Designing a minibinder against a Kribbella HEAT repeat protein

We begin with a helical minibinder of 88 residues that has no well-defined seat on its target, a HEAT repeat protein from Kribbella. Every structure and effect on binding here is a computed guess, presumably reasonable, but never measured.

The target: MKPIRLPLREEFAALLTKLVAAVGEAPDLYADYGRWQLYRVAAADAGLRELLLSVVEEEPDRALARAVVVYMLEQVGPDEHAQWIERLGEGEREFAERRSTEWRVLLRAREHALSRDEVETSLDGWSDWLQLRIPPYVEAEARRIIEERGRTARIRQLAKAPNDLKN

The starting design: MTSKEKAIKAAKKIAKKAEKNKDLFVSIERREDFVKVVESLSEDDYEKLIKLFDYGDRNKEKALSSKDEKIKKAVFIFLMYGDEVLFS

Co-folded model of the target and the binder:
């Protein structure tokens, strides 16, 4: 598969140069795969987050920018989600905002603070992503609800045997 | 259906869904190249890719990122574009 190449604006190229120097790797910066590889390595380093925020804001491939933001929602706590989402344009934010909301639900479940009644009431409004990830962290009654009402066969199967997919 | 057939079907489903949401991909060429990359994988890699796709297990990307450039690109494409396409 051929990488997609875009001309680099001077300001963006300068940010990438700083990021390459900090990461110590120089992939093909004209290709989205090269920039994606760089960004994922940078995302693992909390000391590079301010630089990565600036890079994401200037990234000309807005699908790549959104993918990085969604990835960072996994890497940082919910209190930091807003600053990442704000690097996206207003018409680019909806998916990340929904994922951020659902991360908060998942984190409450991981802290054993998600009740059976909340599952019963909210399940149909959750994305497949959240329905798939909740079962390991809720009590048997809540898991039974997901086993019966989960949107897909894979979600229902996981609710039956949730420890098969523990992280 | 074989693991290869399942992986190709999944890749075509992602590519078709991405046509309806053009903001998720840089170009149509990227979507077509994605299917070609998936078609070139080994049978063992097809099974791993389908499980990653079905479960969204991003930690599998490291297990698939040997020196095989085709597998590395397929994993990055699924992780870069697949999450939003599949779990919107």
């Amino acid at each position: 598969m051929k990488p997609i190449r875009l001309p680099l604006r001077e300001e963006f190229a300068a940010l990438l140069t700083k990021l390459v120097a900090a990461v110590g790797e120089a992939p093909d910066l004209y290709a989205d795969y090269g920039r994606w590889q760089l960004y994922r390595v940078a995302a693992a380093d909390a000391g590079l987050r301010e630089l990565l925020l600036s890079v994401v804001e200037e990234e000309p491939d807005r699908a790549l920018a959104r993918a990085v933001v969604v990835y960072m929602l996994e890497q940082v706590g919910p209190d930091e989600h807003a600053q990442w989402i704000e690097r996206l344009g207003e018409g680019e934010r909806e998916f990340a905002e929904r994922r951020s909301t659902e991360w908060r639900v998942l984190l409450r479940a991981r802290e054993h603070a998600l009740s059976r009644d909340e599952v019963e009431t909210s399940l149909d409004g959750w994305s497949d992503w959240l329905q798939l990830r909740i079962p390991p962290y809720v009590e048997a009654e809540a898991r039974r609800i997901i086993e019966e009402r989960g949107r897909t066969a894979r979600i229902r199967q996981l609710a039956k045997a949730p420890n098969d997919l523990k992280n | 259906m074989t693991s290869k057939e399942k992986a190709i079907k999944a890749a075509k489903k992602i590519a078709k869904k991405a046509e309806k949401n053009k903001d998720l991909f840089v170009s149509i060429e990227r979507r077509e190249d994605f299917v070609k990359v998936v078609e070139s994988l080994s049978e063992d890699d097809y099974e791993k890719l389908i499980k990653l796709f079905d479960y969204g297990d991003r930690n599998k990307e490291k297990a698939l990122s040997s020196k095989d450039e085709k597998i590395k690109k397929a994993v990055f494409i699924f992780l870069m574009y697949g999450d939003e396409v599949l779990f919107s």

Each mutant is made from the best binder so far, which we call the parent, and is judged against it. Replacements are always in the binder.

1. We start with glutamine in place of Met80, in helix 5, and the predicted verdict is destabilizing for binding. A greasy side chain becomes a polar one of similar length. Neither binder can be placed reliably on the target, so no contact explains the loss.

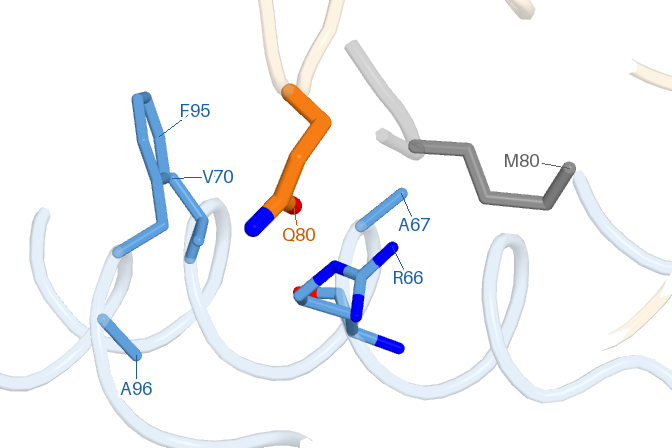
Glutamine (orange) in place of Met80 (gray), with the parent laid onto the mutant's pose and target residues including Arg66, Ala67 and Phe95 in blue. In every panel, a dashed line is a polar contact in that particular model; the discussion ignores those that don't recur across predictions.

2. The mutant with phenylalanine in place of Lys72 probably binds worse, according to the prediction. Helix 5 trades a positive charge for an aromatic ring, but its position against the target is uncertain before and after. We keep the parent.

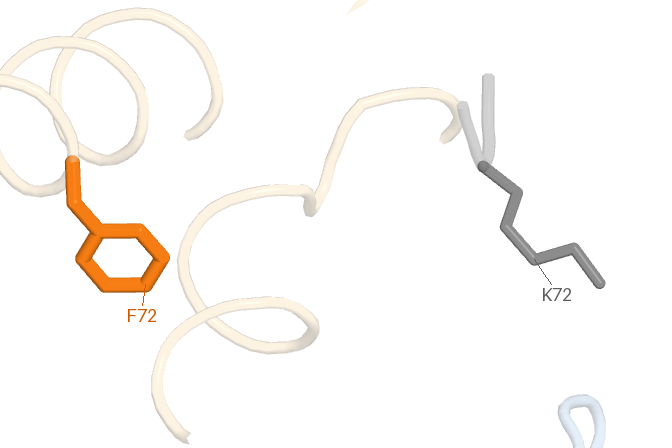
Phenylalanine in place of Lys72, with the parent laid onto the mutant's pose and no target residue near enough to draw.

3. With aspartate in place of Arg30 and arginine in place of Phe76, computed affinity would seem to be lower. One replacement reverses a charge in helix 2, and the other swaps a ring for a charge in helix 5. With no trustworthy pose and two changes at once, we cannot assign the blame.

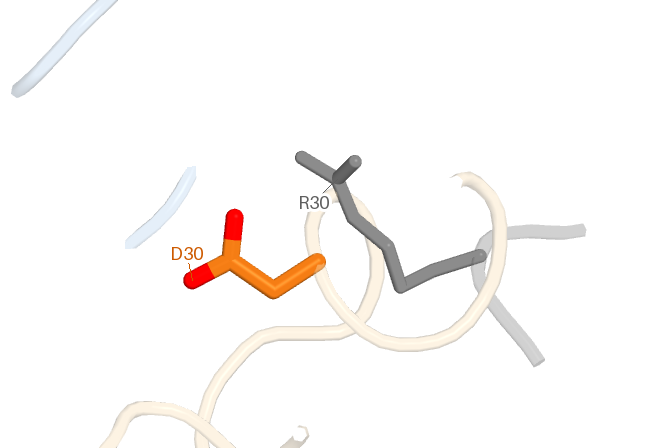
Aspartate in place of Arg30, with the parent laid onto the mutant's pose and no target residue within drawing range.

4. Arginine in place of Tyr55, with tryptophan in place of Phe76, gives roughly equal predicted affinity. Helix 3 gains a charge and helix 5 a larger ring, yet the binder still has no definite seat. The replacements may each matter little, or they may cancel. Neither is kept.

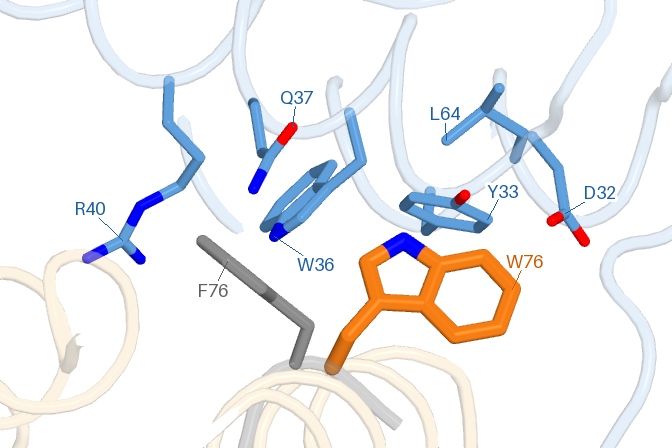
Tryptophan in place of Phe76, with target residues including Tyr33, Trp36 and Leu64.

5. Now take methionine in place of Ser27, glutamate in place of Arg30, lysine in place of Gly56 and methionine in place of Tyr81. The computed verdict is destabilizing for binding. The changes fall in two loops and in helices 2 and 5, and we have no dependable contacts to tell their effects apart.

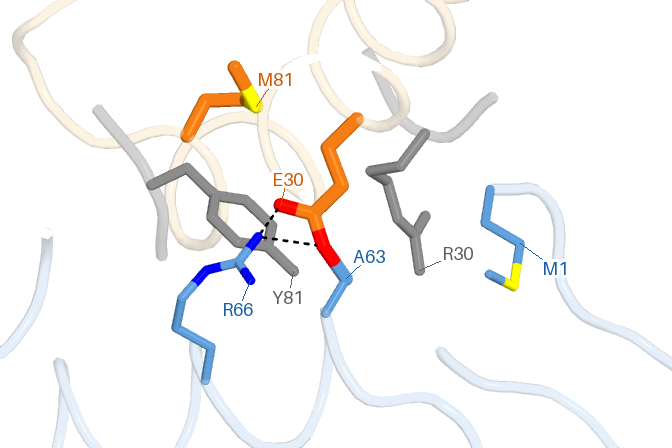
Glutamate in place of Arg30 and methionine in place of Tyr81, with the parent laid onto the mutant's pose, beside target Met1, Ala63 and Arg66.

6. The mutant with isoleucine in place of Lys72 and tyrosine in place of Phe76 is expected to bind worse. Helix 5 loses a charge and gains a hydroxyl. The pose remains unresolved, as does the cause, and the starting design is still our parent.

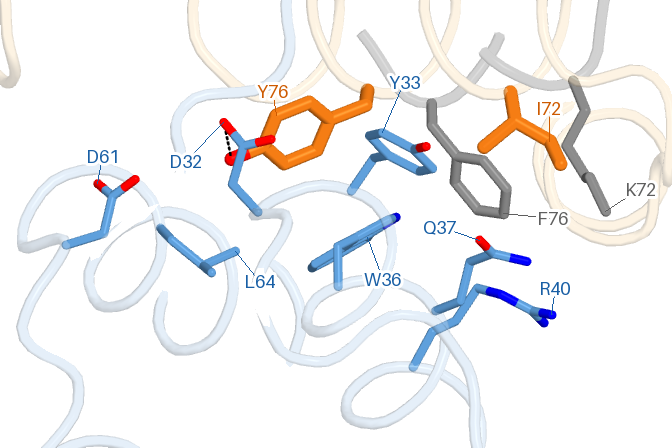
Tyrosine in place of Phe76 and isoleucine in place of Lys72, with target residues including Tyr33, Trp36 and Arg40.

7. It would seem that lysine in place of Arg30 leaves predicted affinity higher. The binder now takes a definite pose, in which Lys30, in helix 2, lies against target Asp32 and forms a salt bridge with it. Arginine is positive too, so charge alone cannot be the reason. Perhaps lysine's compact amino group fits here better than a broad guanidinium. This mutant becomes the parent.

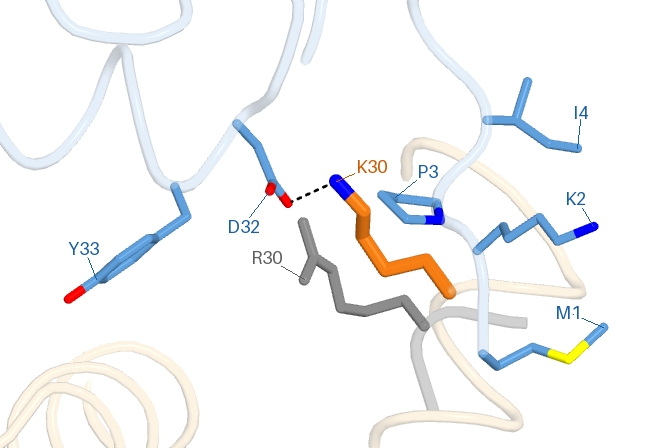
Lysine in place of Arg30, with target residues including Asp32 and Tyr33.

8. Leucine in place of Met80 gives near parity in predicted affinity. Methionine rests against target Ala63 and Leu64; leucine does the same and adds a backbone hydrogen bond with target Arg66, for no evident gain. This nonpolar patch apparently accepts either greasy side chain, which would fit glutamine's poorer showing earlier. We stay with methionine.

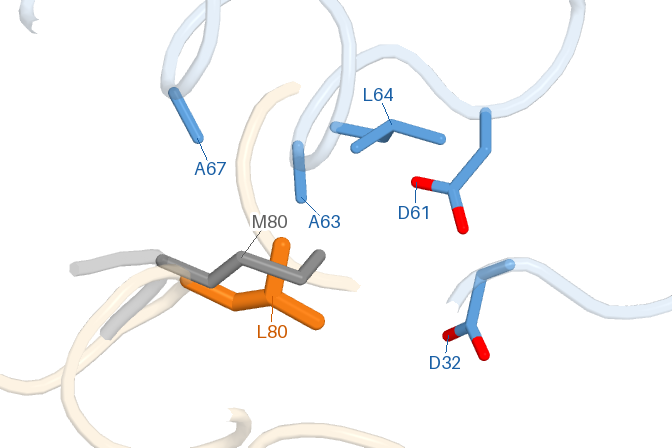
Leucine in place of Met80, with target residues including Ala63, Leu64 and Ala67.

9. For serine in place of Asp54 and methionine in place of Tyr55, the predicted verdict is destabilizing for binding. In the parent's helix 3, Asp54 forms a salt bridge with target Arg154 and touches target Leu132 and Leu158, while Tyr55 leans on target Leu158 and Leu165. The mutant has no reliable pose. Losing the charge, the ring or both could be responsible, and the parent stands.

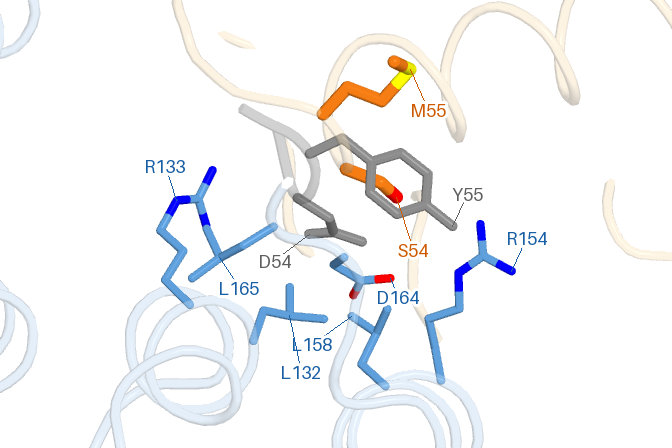
Methionine in place of Tyr55 and serine in place of Asp54, with target residues including Arg154, Leu158 and Leu165.

10. The mutant with isoleucine in place of Glu47, glutamine in place of Glu61, leucine in place of Phe87 and glutamate in place of Ser88 is predicted to bind far worse. The parent's Glu61, in helix 4, makes a salt bridge with target Arg40, and both touches and hydrogen-bonds to target Tyr71. Phe87, in the binder's tail, sits against target Asp128 and Leu132, while Glu47 and Ser88 only graze the target. The pose now becomes uncertain. Positions 61 and 87 are natural suspects, but neither is tested alone.

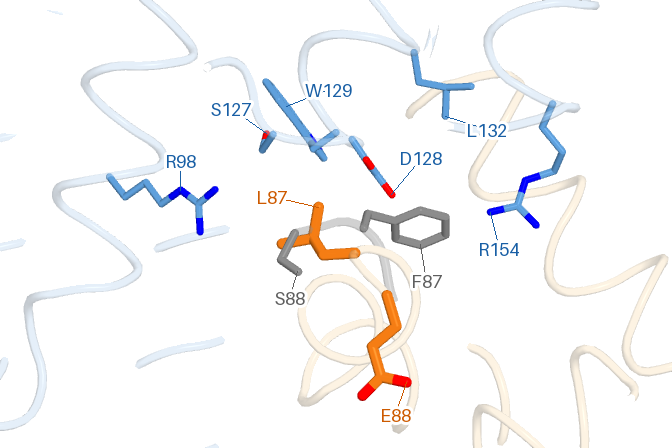
Leucine in place of Phe87 and glutamate in place of Ser88, with target residues including Arg98, Asp128 and Leu132.

11. Methionine in place of Glu47 would seem to leave computed affinity lower. This helix 3 glutamate only brushes target Arg154, yet without it the binder loses its clear placement. So faint a contact hardly explains the result, although longer-range attraction between the charges may contribute. We keep Glu47.

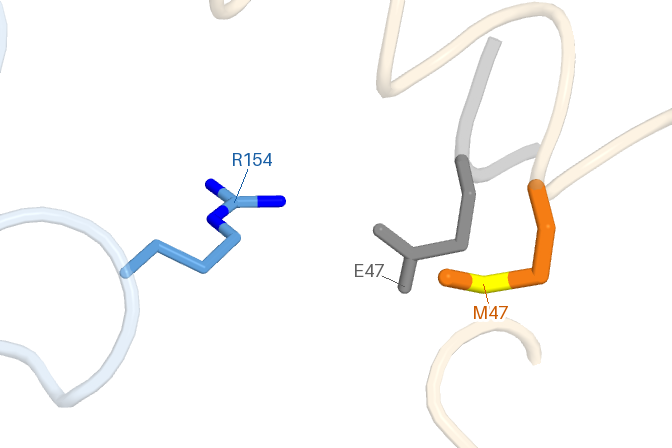
Methionine in place of Glu47, with target Arg154.

12. Isoleucine in place of Leu24, aspartate in place of Glu69, glutamine in place of Glu84 and methionine in place of Leu86 together bring a predicted loss of affinity. In the parent, loop residue Leu24 nestles against target Arg62 and Glu92. Along helix 5, Glu69 hydrogen-bonds to target Tyr33, Glu84 forms a salt bridge with target Arg66, and Leu86 skims target Asp128. Each replacement looks mild, but the combined changes in shape, reach and charge leave no dependable pose, and none is kept.

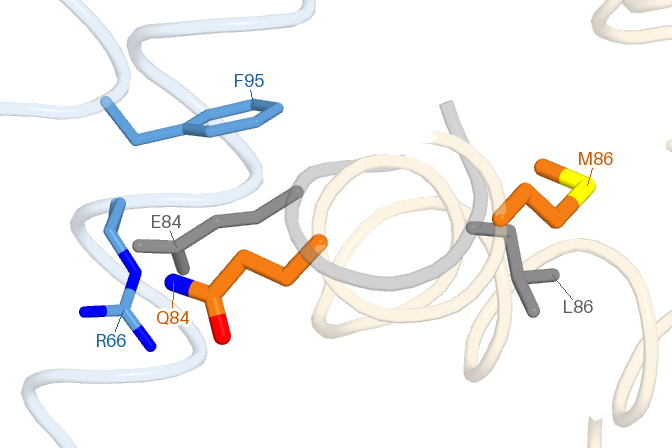
Glutamine in place of Glu84 and methionine in place of Leu86, with target Arg66 and Phe95.

13. Next come glutamate in place of Ser3, lysine in place of Ile28, isoleucine in place of Arg58 and proline in place of Glu84. The predicted verdict is stabilizing for binding. Positions 3 and 28, in helices 1 and 2, make no lasting contact before or after. Arg58, in a loop, scarcely reaches target Asn167, whereas isoleucine settles against target Leu165. Pro84 gives up the salt bridge to target Arg66 and instead presses against that residue and target Phe95.

Elsewhere, binder Leu24 gains a backbone hydrogen bond with target Arg66, Tyr55 meets target Arg154, and Glu61 comes near the like charge of target Glu74. The binder also loses the packing of Ile50 against target Arg154 and of Asp54 against target Leu132, along with Phe53's backbone hydrogen bond to target Arg133. The new nonpolar contacts plausibly outweigh these costs, though no single replacement can take the credit. All four pass into the new parent.

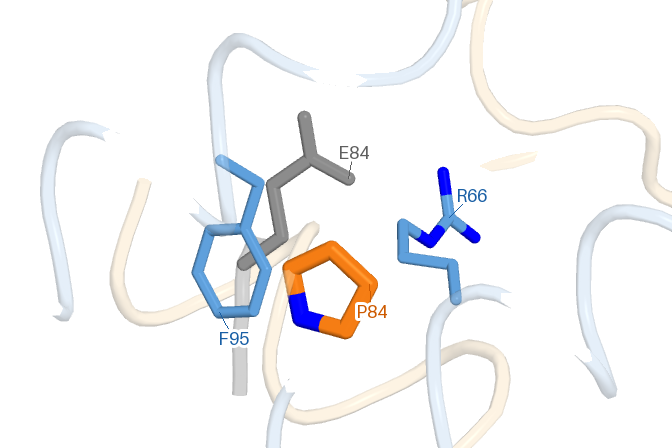
Proline in place of Glu84, with target Arg66 and Phe95.

14. The mutant with alanine in place of Lys30 and tryptophan in place of Met80 is expected to bind far worse. In this parent, Lys30 forms salt bridges with target Asp32 and Asp61. Met80 lies on target Ala63 and Leu64 and has a backbone hydrogen bond with target Arg66. Alanine cannot pair with the acids, and tryptophan may be too bulky for the patch. Either could explain why the pose is no longer defined, and we keep the parent.

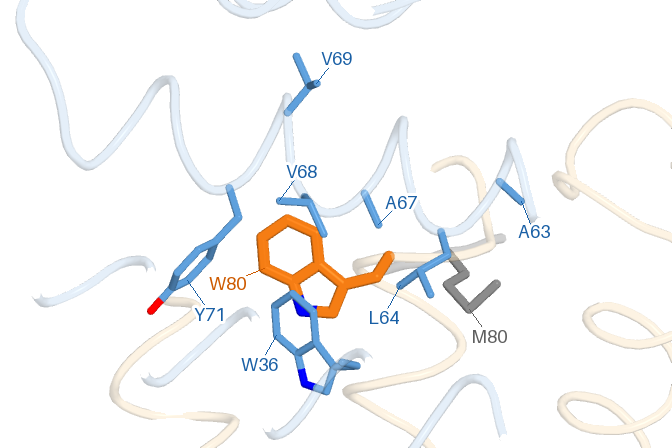
Tryptophan in place of Met80, with the mutant laid onto the parent's pose, among target residues including Trp36, Ala63 and Leu64.

15. It would seem that isoleucine in place of Val26 raises modelled affinity. Neither side chain at this loop position keeps in contact with the target, although binder Lys60 now rests against target Tyr71. The extra carbon may act indirectly, by adjusting how the binder packs or sits. We carry Ile26 forward.

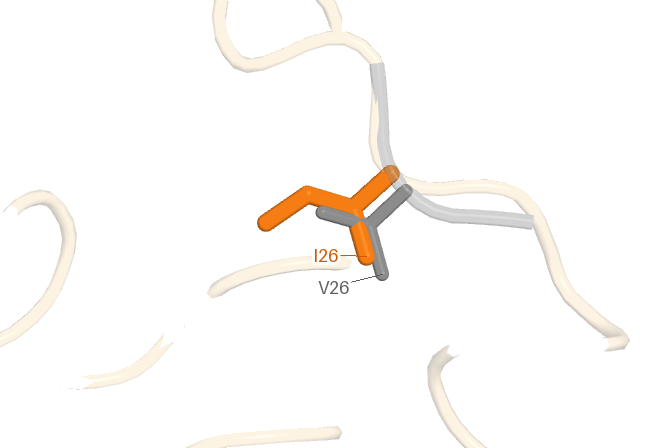
Isoleucine in place of Val26, with no target residue close enough to show.

16. Leucine in place of Ala10, with methionine in place of Asp83, yields a predicted gain in affinity. Position 10, in helix 1, has no persistent contact either way. In helix 5, Asp83 touches target Phe95 and forms a salt bridge with target Arg99; methionine loses the bridge but stays on the ring, which probably suits a nonpolar neighbour. Binder Phe25 also gains contact with target Arg62, and Phe87 a backbone hydrogen bond with target Arg99. We cannot separate the two replacements, and both join the parent.

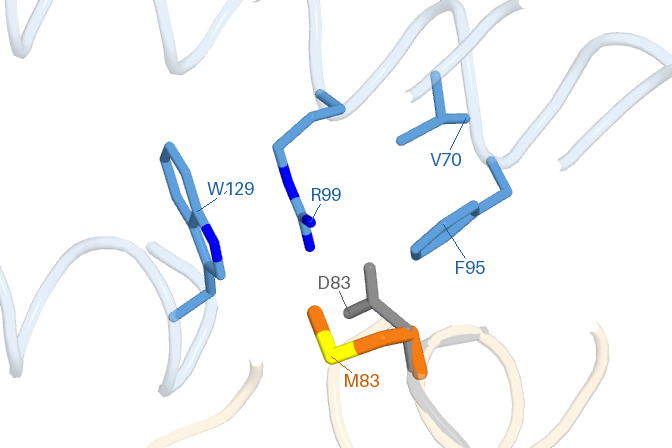
Methionine in place of Asp83, with target Val70, Phe95, Arg99 and Trp129.

17. For asparagine in place of Asp33, the computed verdict is about neutral for binding. Neither residue at this helix 2 position holds a contact with the target, which is probably why removing the charge matters little. The parent stays.

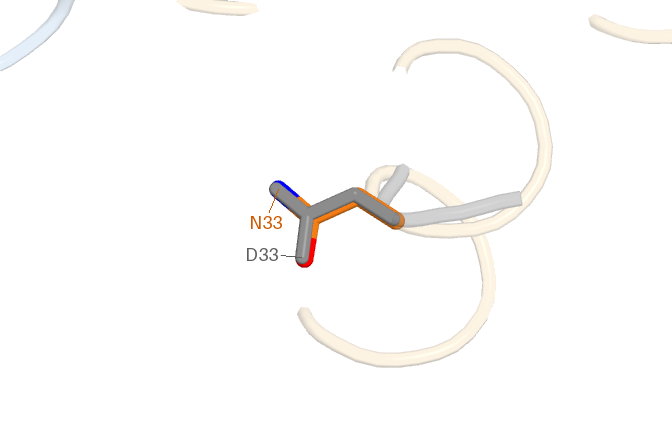
Asparagine in place of Asp33, with no target residue near enough to appear.

The best design overall is therefore mutant 16, which has a confidently modelled interface and is predicted to bind far better than the start. Its new residues are Glu3, Leu10, Ile26, Lys28, Lys30, Ile58, Met83 and Pro84.

Its sequence: MTEKEKAIKLAKKIAKKAEKNKDLFISKEKREDFVKVVESLSEDDYEKLIKLFDYGDINKEKALSSKDEKIKKAVFIFLMYGMPVLFS

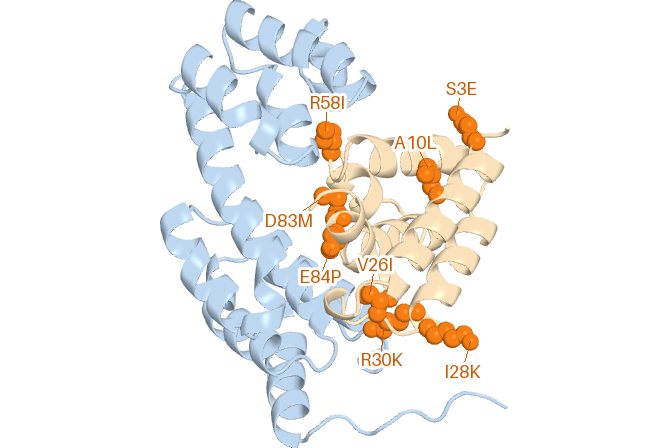
The whole final complex, with the target pale blue, the binder pale orange and the side chains that differ from the start as orange spheres.

So what does this target want from a binder? The predictions favor a largely nonpolar face on helix 5. Binder Phe76 and Leu79 cover target Trp36, a methionine or leucine at position 80 meets target Ala63 and Leu64, and Met83 and Pro84 lie on target Phe95. Beyond that helix, binder Phe25 meets target Arg62 and Glu92, Phe87 meets target Asp128 and Trp129, and Tyr55 meets target Leu132, Arg154 and Leu165. Binder Ile58 ends up against target Arg133.

Around this packing, the predictions favor matched charges. The clearest case is lysine at position 30, facing target Asp32 and Asp61, where even arginine does less well. The final model also pairs binder Asp54 with target Arg154, Asp57 with target Arg133, Lys60 with target Glu74 and Glu61 with target Arg40, though none of these is tested alone. Away from direct contact, isoleucine is preferred to valine at position 26.

The predictions argue against glutamine at binder position 80, phenylalanine at 72 and methionine at 47. Less directly, through combined replacements, they discourage a bulky ring at 80 and the removal of Lys30, Asp54, Tyr55, Glu61 or Phe87. Not every salt bridge needs saving, however: at positions 83 and 84, the favored designs give theirs up and set nonpolar side chains against the target's Phe95.